# Designing a nanobody against a YCII-related domain

The target is a YCII-related domain-containing protein from a Myxococcales bacterium.

Target sequence: MADFMFLYRASAEANQRAMGTPEAARASMQAFMTWIQELERKGHVKDYGQPLDRAGKVVRGPGVATDGPFTELKDLVLGFTLIQAESLEEAARLAEGCPMLQGEASVEVRPIAQANY

Starting nanobody, numbered sequentially along the chain: EVQLLESGGGLVQAGDSLRLSCAASGRLFRFFDMGWFRQAPGKEREFVAAISRSDGSTYYADSVKGRFTISRDNAKNTVYLQMNSLKPEDTAIYYCAAAAYPGGNLADFEEYVQYWGQGTQVTVSS

Predicted structure:
């Protein structure tokens, strides 16, 4: 078993389209909860992660900070989940079930670097 | 699935304090904004207070501002309502609620409620 990070990404506009009405927000959250609980039941979830707010800052040095998300990127990280799987290929297959993919979102799957000794 | 169970209701006298608790089941509690509503006899359910899942910011109905305090403990999956200076007009069934939407405005909390508790009775006598 190796560790992988799922990074949930979408543009602010895409996220607004997916979550911008009460009905859409409730449906999206329910679908996500169903999917992630199934991954947990199968033993793949190490940490559910957290949702991230749209507000933030980019700090580039002492006294060098800008408001908001990264302006060089077209999308936001909306949240994360820590996953275990046998391989990157398996982790990616697990991510294919994410209901956010039916919209304009993506799941970036990144192996956790092992500082292995 | 999130399940919500309120406790701490009872009969008290005007001017008393009472603390309500709402225990949430499920590991996804931290994904929800949490709030309290109440329903007095013969009235529609009304918003009382909400607290953000992210930064702990709060929003209160004008009728309870300064008297009620909402708080949450994510480690215990619990939300609280501290009710001070209780009035007979505060008599109601109090419901815990969970709402999930990213970056939501707490003023819109009611529109996004996904889960409701069963309620706990608070009765304030004169």
């Amino acid at each position: 078993m190796a560790d992988f990070m799922f990074l949930y990404r979408a543009s602010a506009e895409a996220n607004q389209r997916a979550m911008g009405t009460p009905e859409a927000a409730r449906a999206s959250m329910q679908a996500f909860m169903t999917w992630i609980q199934e991954l947990e039941r199968k033993g793949h979830v190490k940490d559910y992660g957290q949702p991230l707010d749209r507000a933030g800052k980019v700090v580039r040095g002492p006294g060098v900070a800008t408001d908001g998300p990264f302006t060089e990127l077209k999308d936001l990280v909306l949240g994360f989940t820590l996953i275990q799987a046998e391989s990157l290929e398996e982790a990616a297959r697990l991510a294919e079930g994410c209901p956010m993919l039916q919209g304009e979102a993506s799941v970036e799957v990144r192996p956790i670097a092992q500082a292995n000794y | 699935e999130v399940q919500l169970l309120e406790s701490g209701g009872g009969l008290v006298q005007a001017g008393d304090s009472l603390r309500l608790s709402c225990a949430a089941s499920g590991r996804l509690f931290r994904f929800f904004d949490m709030g309290w509503f109440r329903q007095a006899p013969g009235k529609e359910r009304e918003f009382v207070a909400a607290i953000s899942r992210s930064d702990g910011s709060t929003y209160y109905a004008d009728s309870v501002k300064g008297r009620f305090t909402i708080s949450r403990d994510n480690a215990k999956n619990t939300v609280y309502l501290q009710m001070n200076s209780l009035k007979p007009e505060d008599t109601a069934i109090y419901y815990c609620a969970a709402a999930a939407y990213p970056g939501g405005n707490l003023a819109d909390f009611e529109e996004y409620v996904q889960y409701w508790g069963q309620g706990t009775q608070v009765t304030v006598s004169s």

All structures and binding effects here are computed, not measured, and may be mistaken.

1. Does Pro102→Tyr, in the binder's CDR3, give higher predicted affinity than the starting design, our first template? No, the two are comparable. Proline rests against the target's Met19, and tyrosine does the same. The larger ring finds no additional partner, which may be why it adds nothing. The template keeps proline.

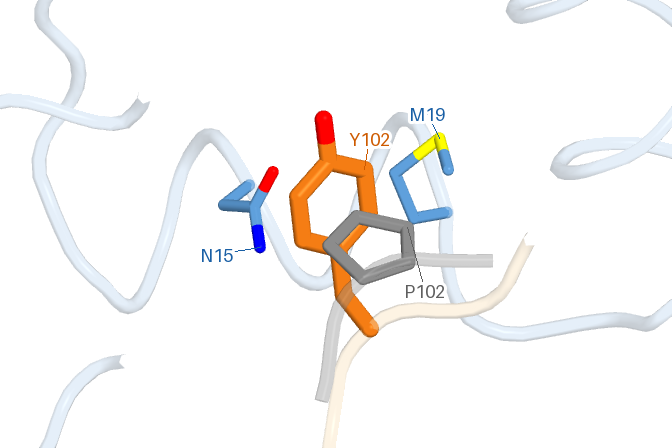
Pro102→Tyr beside the target's Asn15 and Met19, with the old side chain in gray, the new one in orange and target residues in blue. These views use one predicted model apiece and draw its polar contacts as dashes; the text goes by what most predictions agree on, which may be fewer bonds.

2. Is Gly103→Ile, also in CDR3, a predicted upgrade over the template? No, it is a downgrade. Glycine only grazes the target's Asp53, and with isoleucine the complex cannot be modelled confidently. Glycine takes little room and allows backbone angles that a branched residue resists, so the loop may need its small size or its flexibility. Gly103 stays.

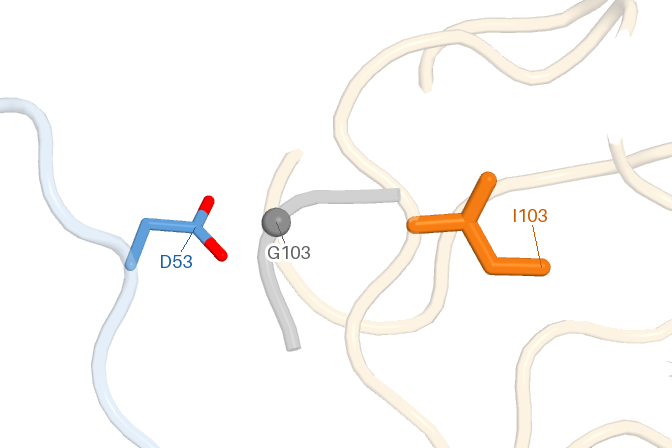
Gly103→Ile near the target's Asp53, with the variant laid onto the template's pose.

3. True or false: Ala100→Phe in CDR3 makes little difference to predicted binding. False; binding improves. Alanine reaches only the target's Met29, while phenylalanine also meets Met19 and Pro51, plausibly filling a nonpolar space that a methyl group leaves open. The binder adjusts around it: Phe31 reaches the target's Met29, and Tyr101 hydrogen-bonds to the backbone of Gly20. Some contacts go, including the hydrogen bond from the binder's Ser54 to the target's Asp53. This variant becomes the template.

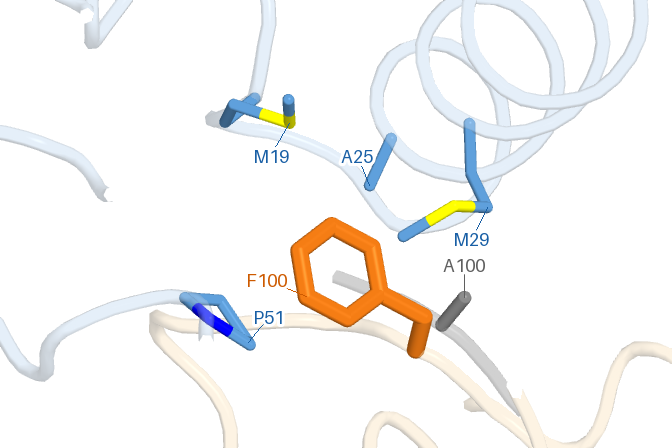
Ala100→Phe among the target's Met19, Ala25, Met29 and Pro51.

4. Up, down or flat: how does Pro102→Tyr affect predicted binding now that Phe100 is present? Down. Tyrosine keeps proline's contact with the target's Met19 and adds hydrogen bonds to Asn15 and the backbone of Leu52. However, the binder's Arg30 loses its hold on the target's Gly49 and Gln50, and its Tyr101 loses the bond to Gly20. In this setting, the local gains seem to cost more elsewhere than they return. Proline is retained.

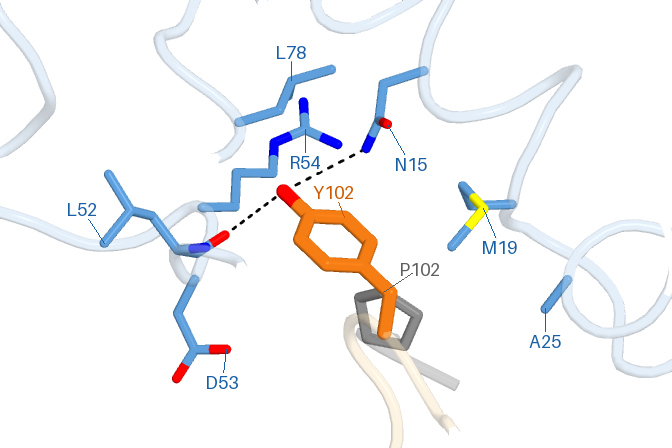
Pro102→Tyr with the target's Asn15, Met19, Leu52 and nearby residues.

5. Does Arg53→Pro, in CDR2, enhance modelled affinity over the template? No, it diminishes it greatly. In the template, the binder's Arg53 forms a salt bridge with the target's Asp53, while the proline variant has no reliable placement on the target. Proline both removes the positive charge and constrains the backbone, and either could be responsible. The change is dropped.

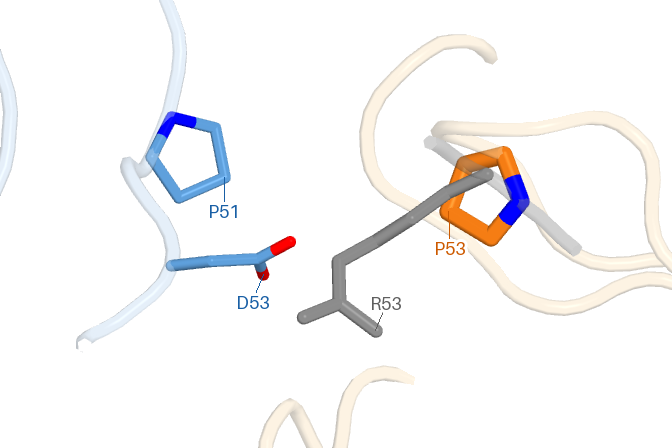
Arg53→Pro near the target's Pro51 and Asp53.

6. Is Glu111→Asp in CDR3 an upgrade for predicted binding? No, it is a sideways move. Both residues merely brush the target's Pro22. Shortening an acidic side chain at the rim, with its charge preserved, apparently leaves the interface much as it was. The template keeps glutamate.

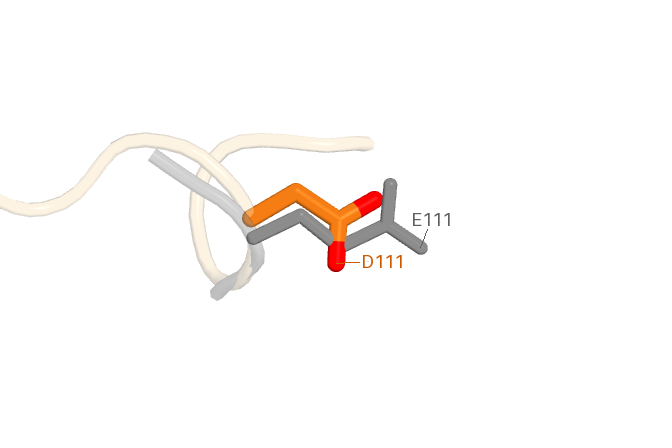
Glu111→Asp, with no target residue close enough to be drawn.

7. True or false: Tyr115→Lys, at the end of CDR3, leaves predicted binding nearly unchanged. False; binding deteriorates. Tyrosine lies lightly against Arg26, Gln30 and Met33 on a target helix, whereas lysine makes no lasting contact. The binder's Phe100 picks up the target's Ala25, without making up the loss. Such light contacts explain the drop only in part; the ring may also support the loop, or a positive charge may be unwelcome near Arg26. Tyr115 stays.

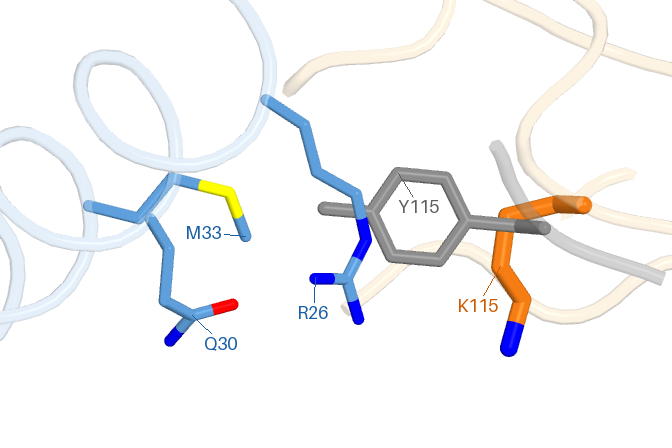
Tyr115→Lys beside the target's Arg26, Gln30 and Met33.

8. Does Leu28→Phe in CDR1 send predicted binding up, down or leave it flat? Up. Leucine sits against the target's Met33 and Tyr48. Phenylalanine holds both and extends to Gln37, a contact leucine had lost in round 3. A broad, flat ring probably covers this patch between helix and loop more fully, and methionine and tyrosine are good neighbors for an aromatic group. The template now carries Leu28→Phe/Ala100→Phe.

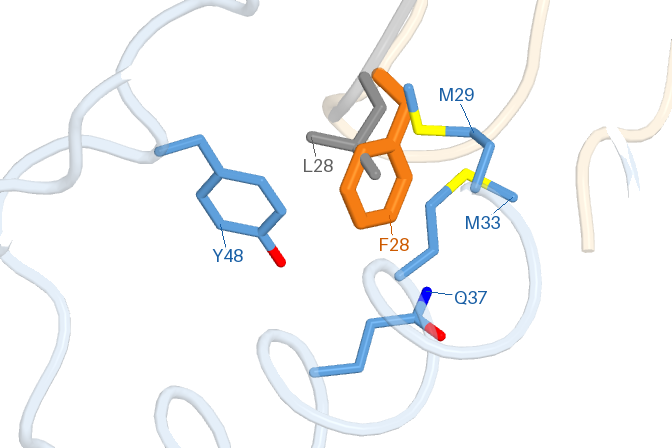
Leu28→Phe with the target's Met29, Met33, Gln37 and Tyr48.

9. Is the Phe31→Leu variant, changed in CDR1, expected to have higher affinity than the template? No, far lower. The binder's Phe31 spans the target's helical Met29 and Phe32 and the loop stretch Tyr48, Gly49, Gln50 and Pro51. Leucine retains only Met29. Since it too is hydrophobic, the site seems to need the ring's reach and shape as well as a nonpolar surface. Phenylalanine remains.

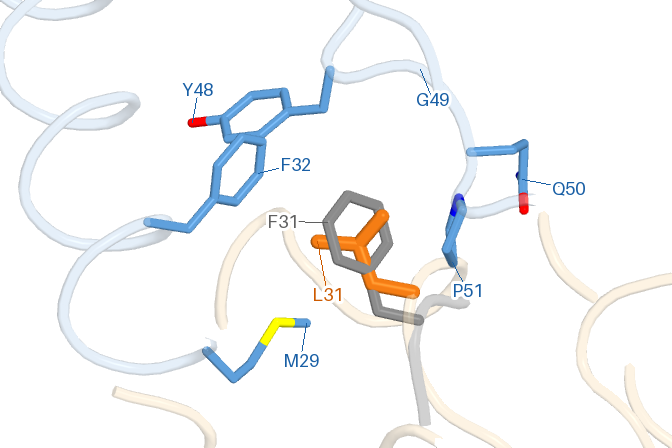
Phe31→Leu against the target's Met29, Phe32 and the loop from Tyr48 to Pro51.

10. Is Phe31→Ser a predicted upgrade over the template? No, it is a large downgrade. With a small polar side chain replacing the ring that bridges the target's helix and loop, no dependable binding arrangement emerges. Taken with the leucine result, this suggests that Phe31 anchors the interface, and the template keeps it.

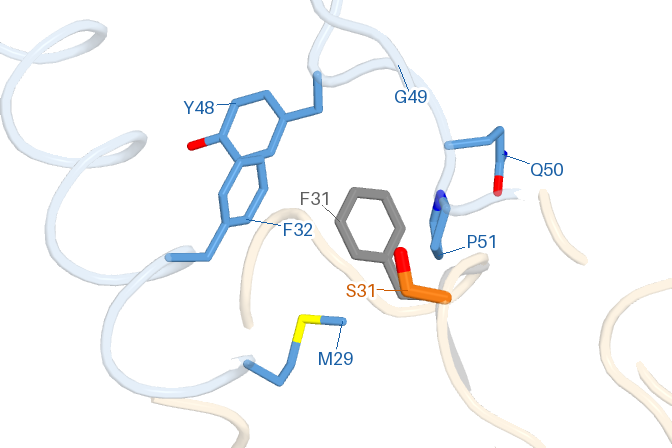
Phe31→Ser, laid onto the template's pose, with the target's Met29, Phe32 and Tyr48 to Pro51.

11. True or false: with Phe28 in place, Glu111→Asp changes predicted binding very little. True. As in round 6, either acid just skims the target's Pro22. The new ring in CDR1 does not appear to make side-chain length matter at this edge of CDR3, and the template is unchanged.

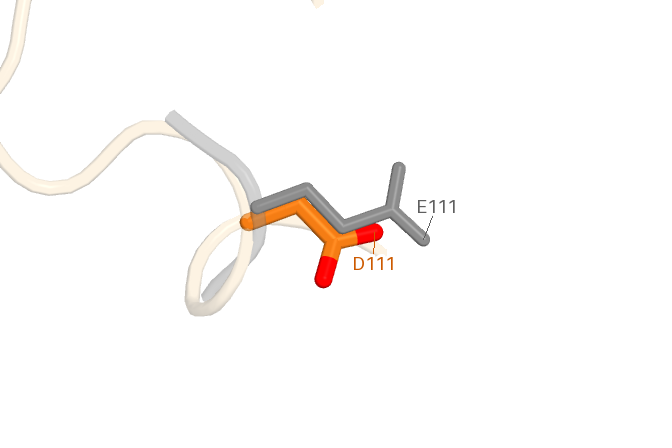
Glu111→Asp on the Phe28 template, with no target residue near enough to show.

12. Up, down or flat: what does Tyr112→Trp in CDR3 do to modelled binding? Flat. Tyrosine touches the target's Pro22, and the wider tryptophan also covers Gly20, Thr21 and Ala25. At the same time, the binder's Tyr101 lets go of Gly20 and Thr21, backbone hydrogen bond included. The two rings appear to compete for one patch, so contact is handed over with little net gain. Tyr112 is kept.

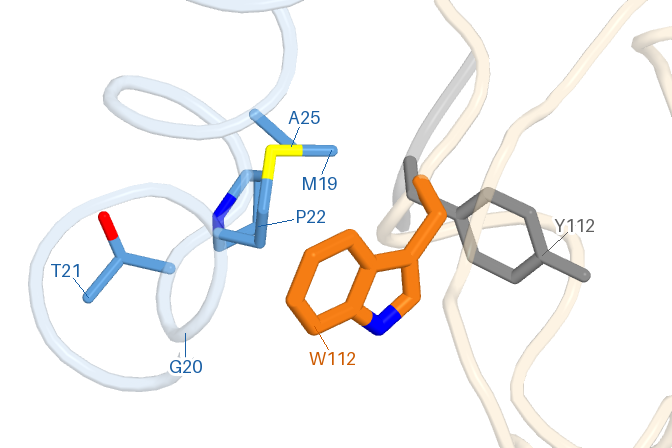
Tyr112→Trp beside the target's Met19 to Pro22 and Ala25.

13. Does Phe100→Leu enhance predicted affinity relative to the template? No, it diminishes it. Leucine still meets the target's Met19 and Met29 but falls short of Pro51. The binder's Tyr101 also slips off the target's Gly20 and Thr21, while its Tyr112 gains Thr21 and Ala25. Neither alanine nor leucine reaches Pro51 from here, which suggests that phenylalanine's advantage lies in spanning the whole space. Phe100 stays.

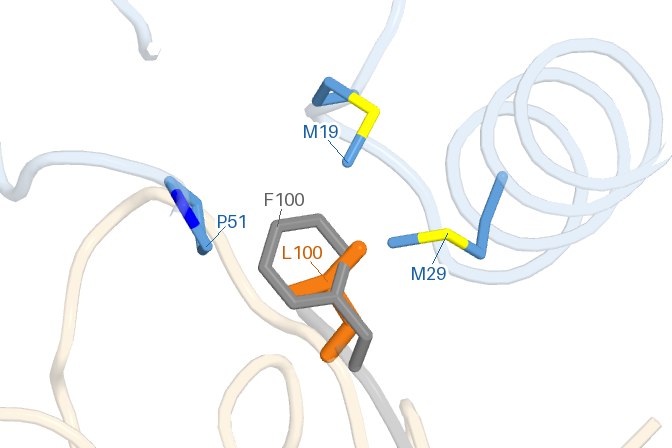
Phe100→Leu among the target's Met19, Met29 and Pro51.

14. Is Phe28→Ile an upgrade in predicted binding? No, it is a steep downgrade. Isoleucine keeps the target's Met33 and Tyr48 but gives up Gln37, and the binder's Phe32 loses its own contact with the target's Met33. Like leucine, isoleucine lacks the ring's reach. Its branch close to the backbone may also disturb CDR1, which would help explain so large a drop. The template keeps Phe28.

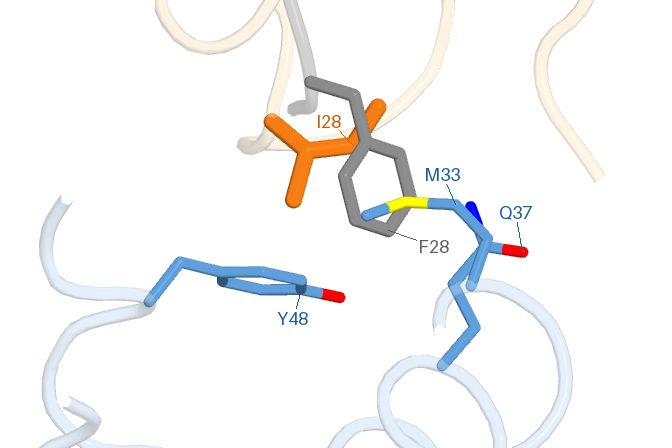
Phe28→Ile with the target's Met33, Gln37 and Tyr48.

15. True or false: Ser54→Leu in CDR2 hardly affects predicted binding. False; binding deteriorates. In the current template, serine again hydrogen-bonds to the target's Asp53. Leucine can only lean on that residue, and the salt bridge from the binder's Arg53 disappears as well. A greasy side chain beside a carboxylate, in place of its polar partners, is the likely cost. Serine is retained.

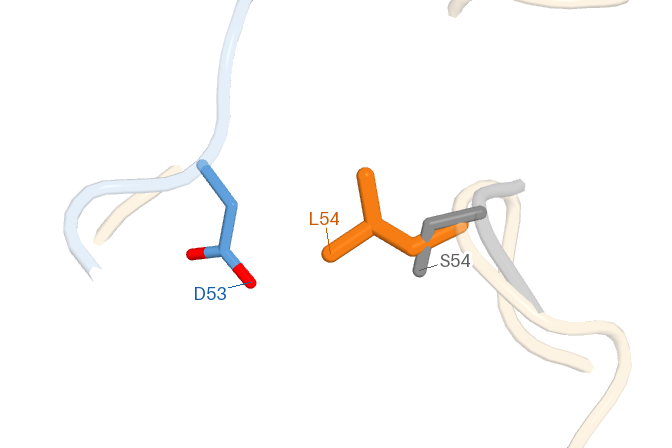
Ser54→Leu next to the target's Asp53.

16. Which way does Tyr101→Asn in CDR3 move predicted binding: up, down or flat? Up. Tyrosine hydrogen-bonds to the backbone of the target's Gly20 and also lies against Thr21, Pro22 and Ala25, yet asparagine has no persistent contact at all. The gains appear elsewhere: the binder's Arg30 and Glu111 form backbone hydrogen bonds with the target's Gln50 and Arg26, respectively, and its Pro102 reaches Ala25. Removing the bulky ring may let the loops settle more closely. Asn101 joins the template.

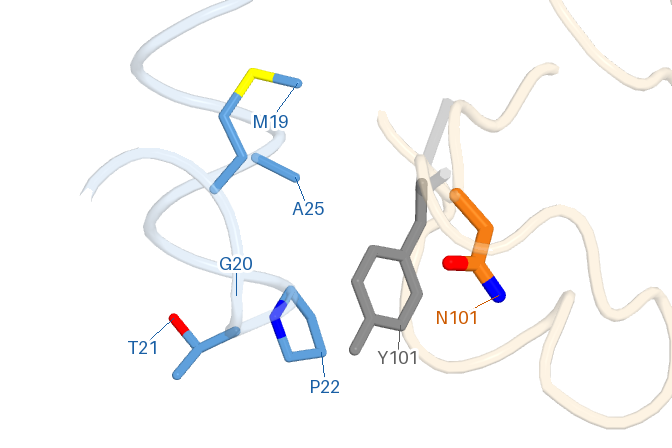
Tyr101→Asn near the target's Met19 to Pro22 and Ala25.

17. With Asn101 next door, does Pro102→Tyr show enhanced affinity in the prediction? No, it is comparable to the template. Proline touches the target's Met19 and Ala25; tyrosine leaves them for Asn15, Asp53, Arg54 and Leu78, while the binder's Tyr112 gains the target's Thr21. This looks like an even exchange. Tyrosine takes different partners in each template without improving any of them, and proline stays.

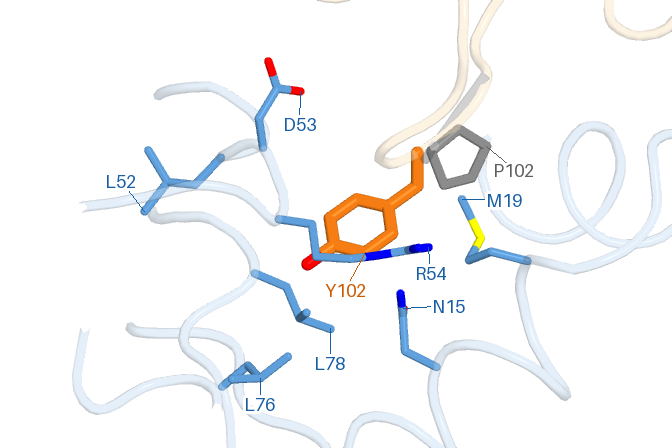
Pro102→Tyr with the target's Asn15, Met19, Asp53, Arg54, Leu78 and their neighbors.

18. Is Gln114→Met in CDR3 a predicted upgrade over the template? No, it is a sideways move. Glutamine lies along the target's Arg26 and Met29, and the similarly sized methionine keeps both and adds Gln30. Meanwhile, the binder's Arg30 loses its backbone hydrogen bond to the target's Gln50. The gain and the loss may cancel, and the change is not carried forward.

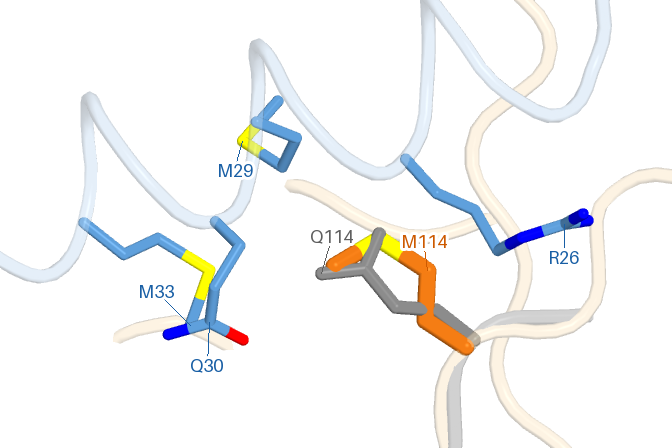
Gln114→Met along the target's Arg26, Met29, Gln30 and Met33.

The best design overall is the template from round 16, carrying Leu28→Phe/Ala100→Phe/Tyr101→Asn. It is predicted to bind far better than the starting nanobody, and its interface is modelled with confidence.

Final sequence: EVQLLESGGGLVQAGDSLRLSCAASGRFFRFFDMGWFRQAPGKEREFVAAISRSDGSTYYADSVKGRFTISRDNAKNTVYLQMNSLKPEDTAIYYCAAAFNPGGNLADFEEYVQYWGQGTQVTVSS

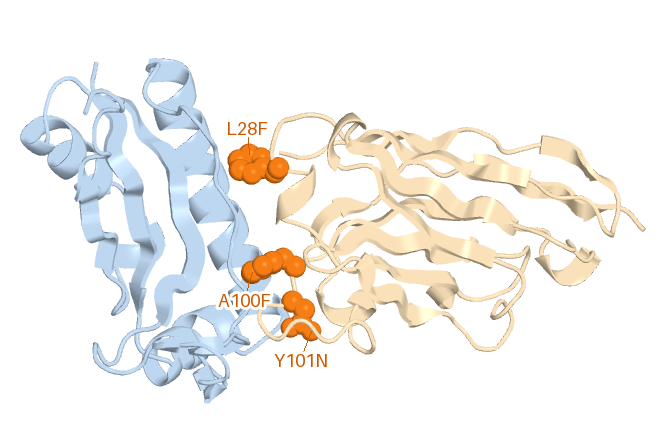
The whole final complex, with the target in pale blue, the binder in pale orange and the side chains that differ from the start as orange spheres.

What does this target want from a binder? The predictions favor aromatic rings at binder positions 28, 31 and 100. Phe28 covers the target's Met33, Ile36, Gln37 and Tyr48; Phe31 bridges Met29 and Phe32 to the Tyr48–Pro51 loop; and Phe100 spans Met19, Met29 and Pro51. Every smaller side chain tried at these positions fares worse, even when hydrophobic.

Around this core, the models favor polar partners for the target's acids. The binder's Arg53 and Ser54 engage Asp53, and proline or leucine, respectively, is best avoided there. Its Arg27 and Arg30 form salt bridges with the target's Glu40 and Asp47, though neither arginine is tested by a change.

In CDR3, the predictions prefer asparagine to tyrosine at 101, glycine to isoleucine at 103, and tyrosine to lysine at 115, where the final design's ring meets the target's Gln30 and Met33. Binder positions 111, 112 and 114 tolerate the similar residues tried, while tyrosine at 102 is neutral at best. Extra bulk at the rim tends to trade one contact for another, so the predictions favor filling the nonpolar core and preserving the polar bonds around it.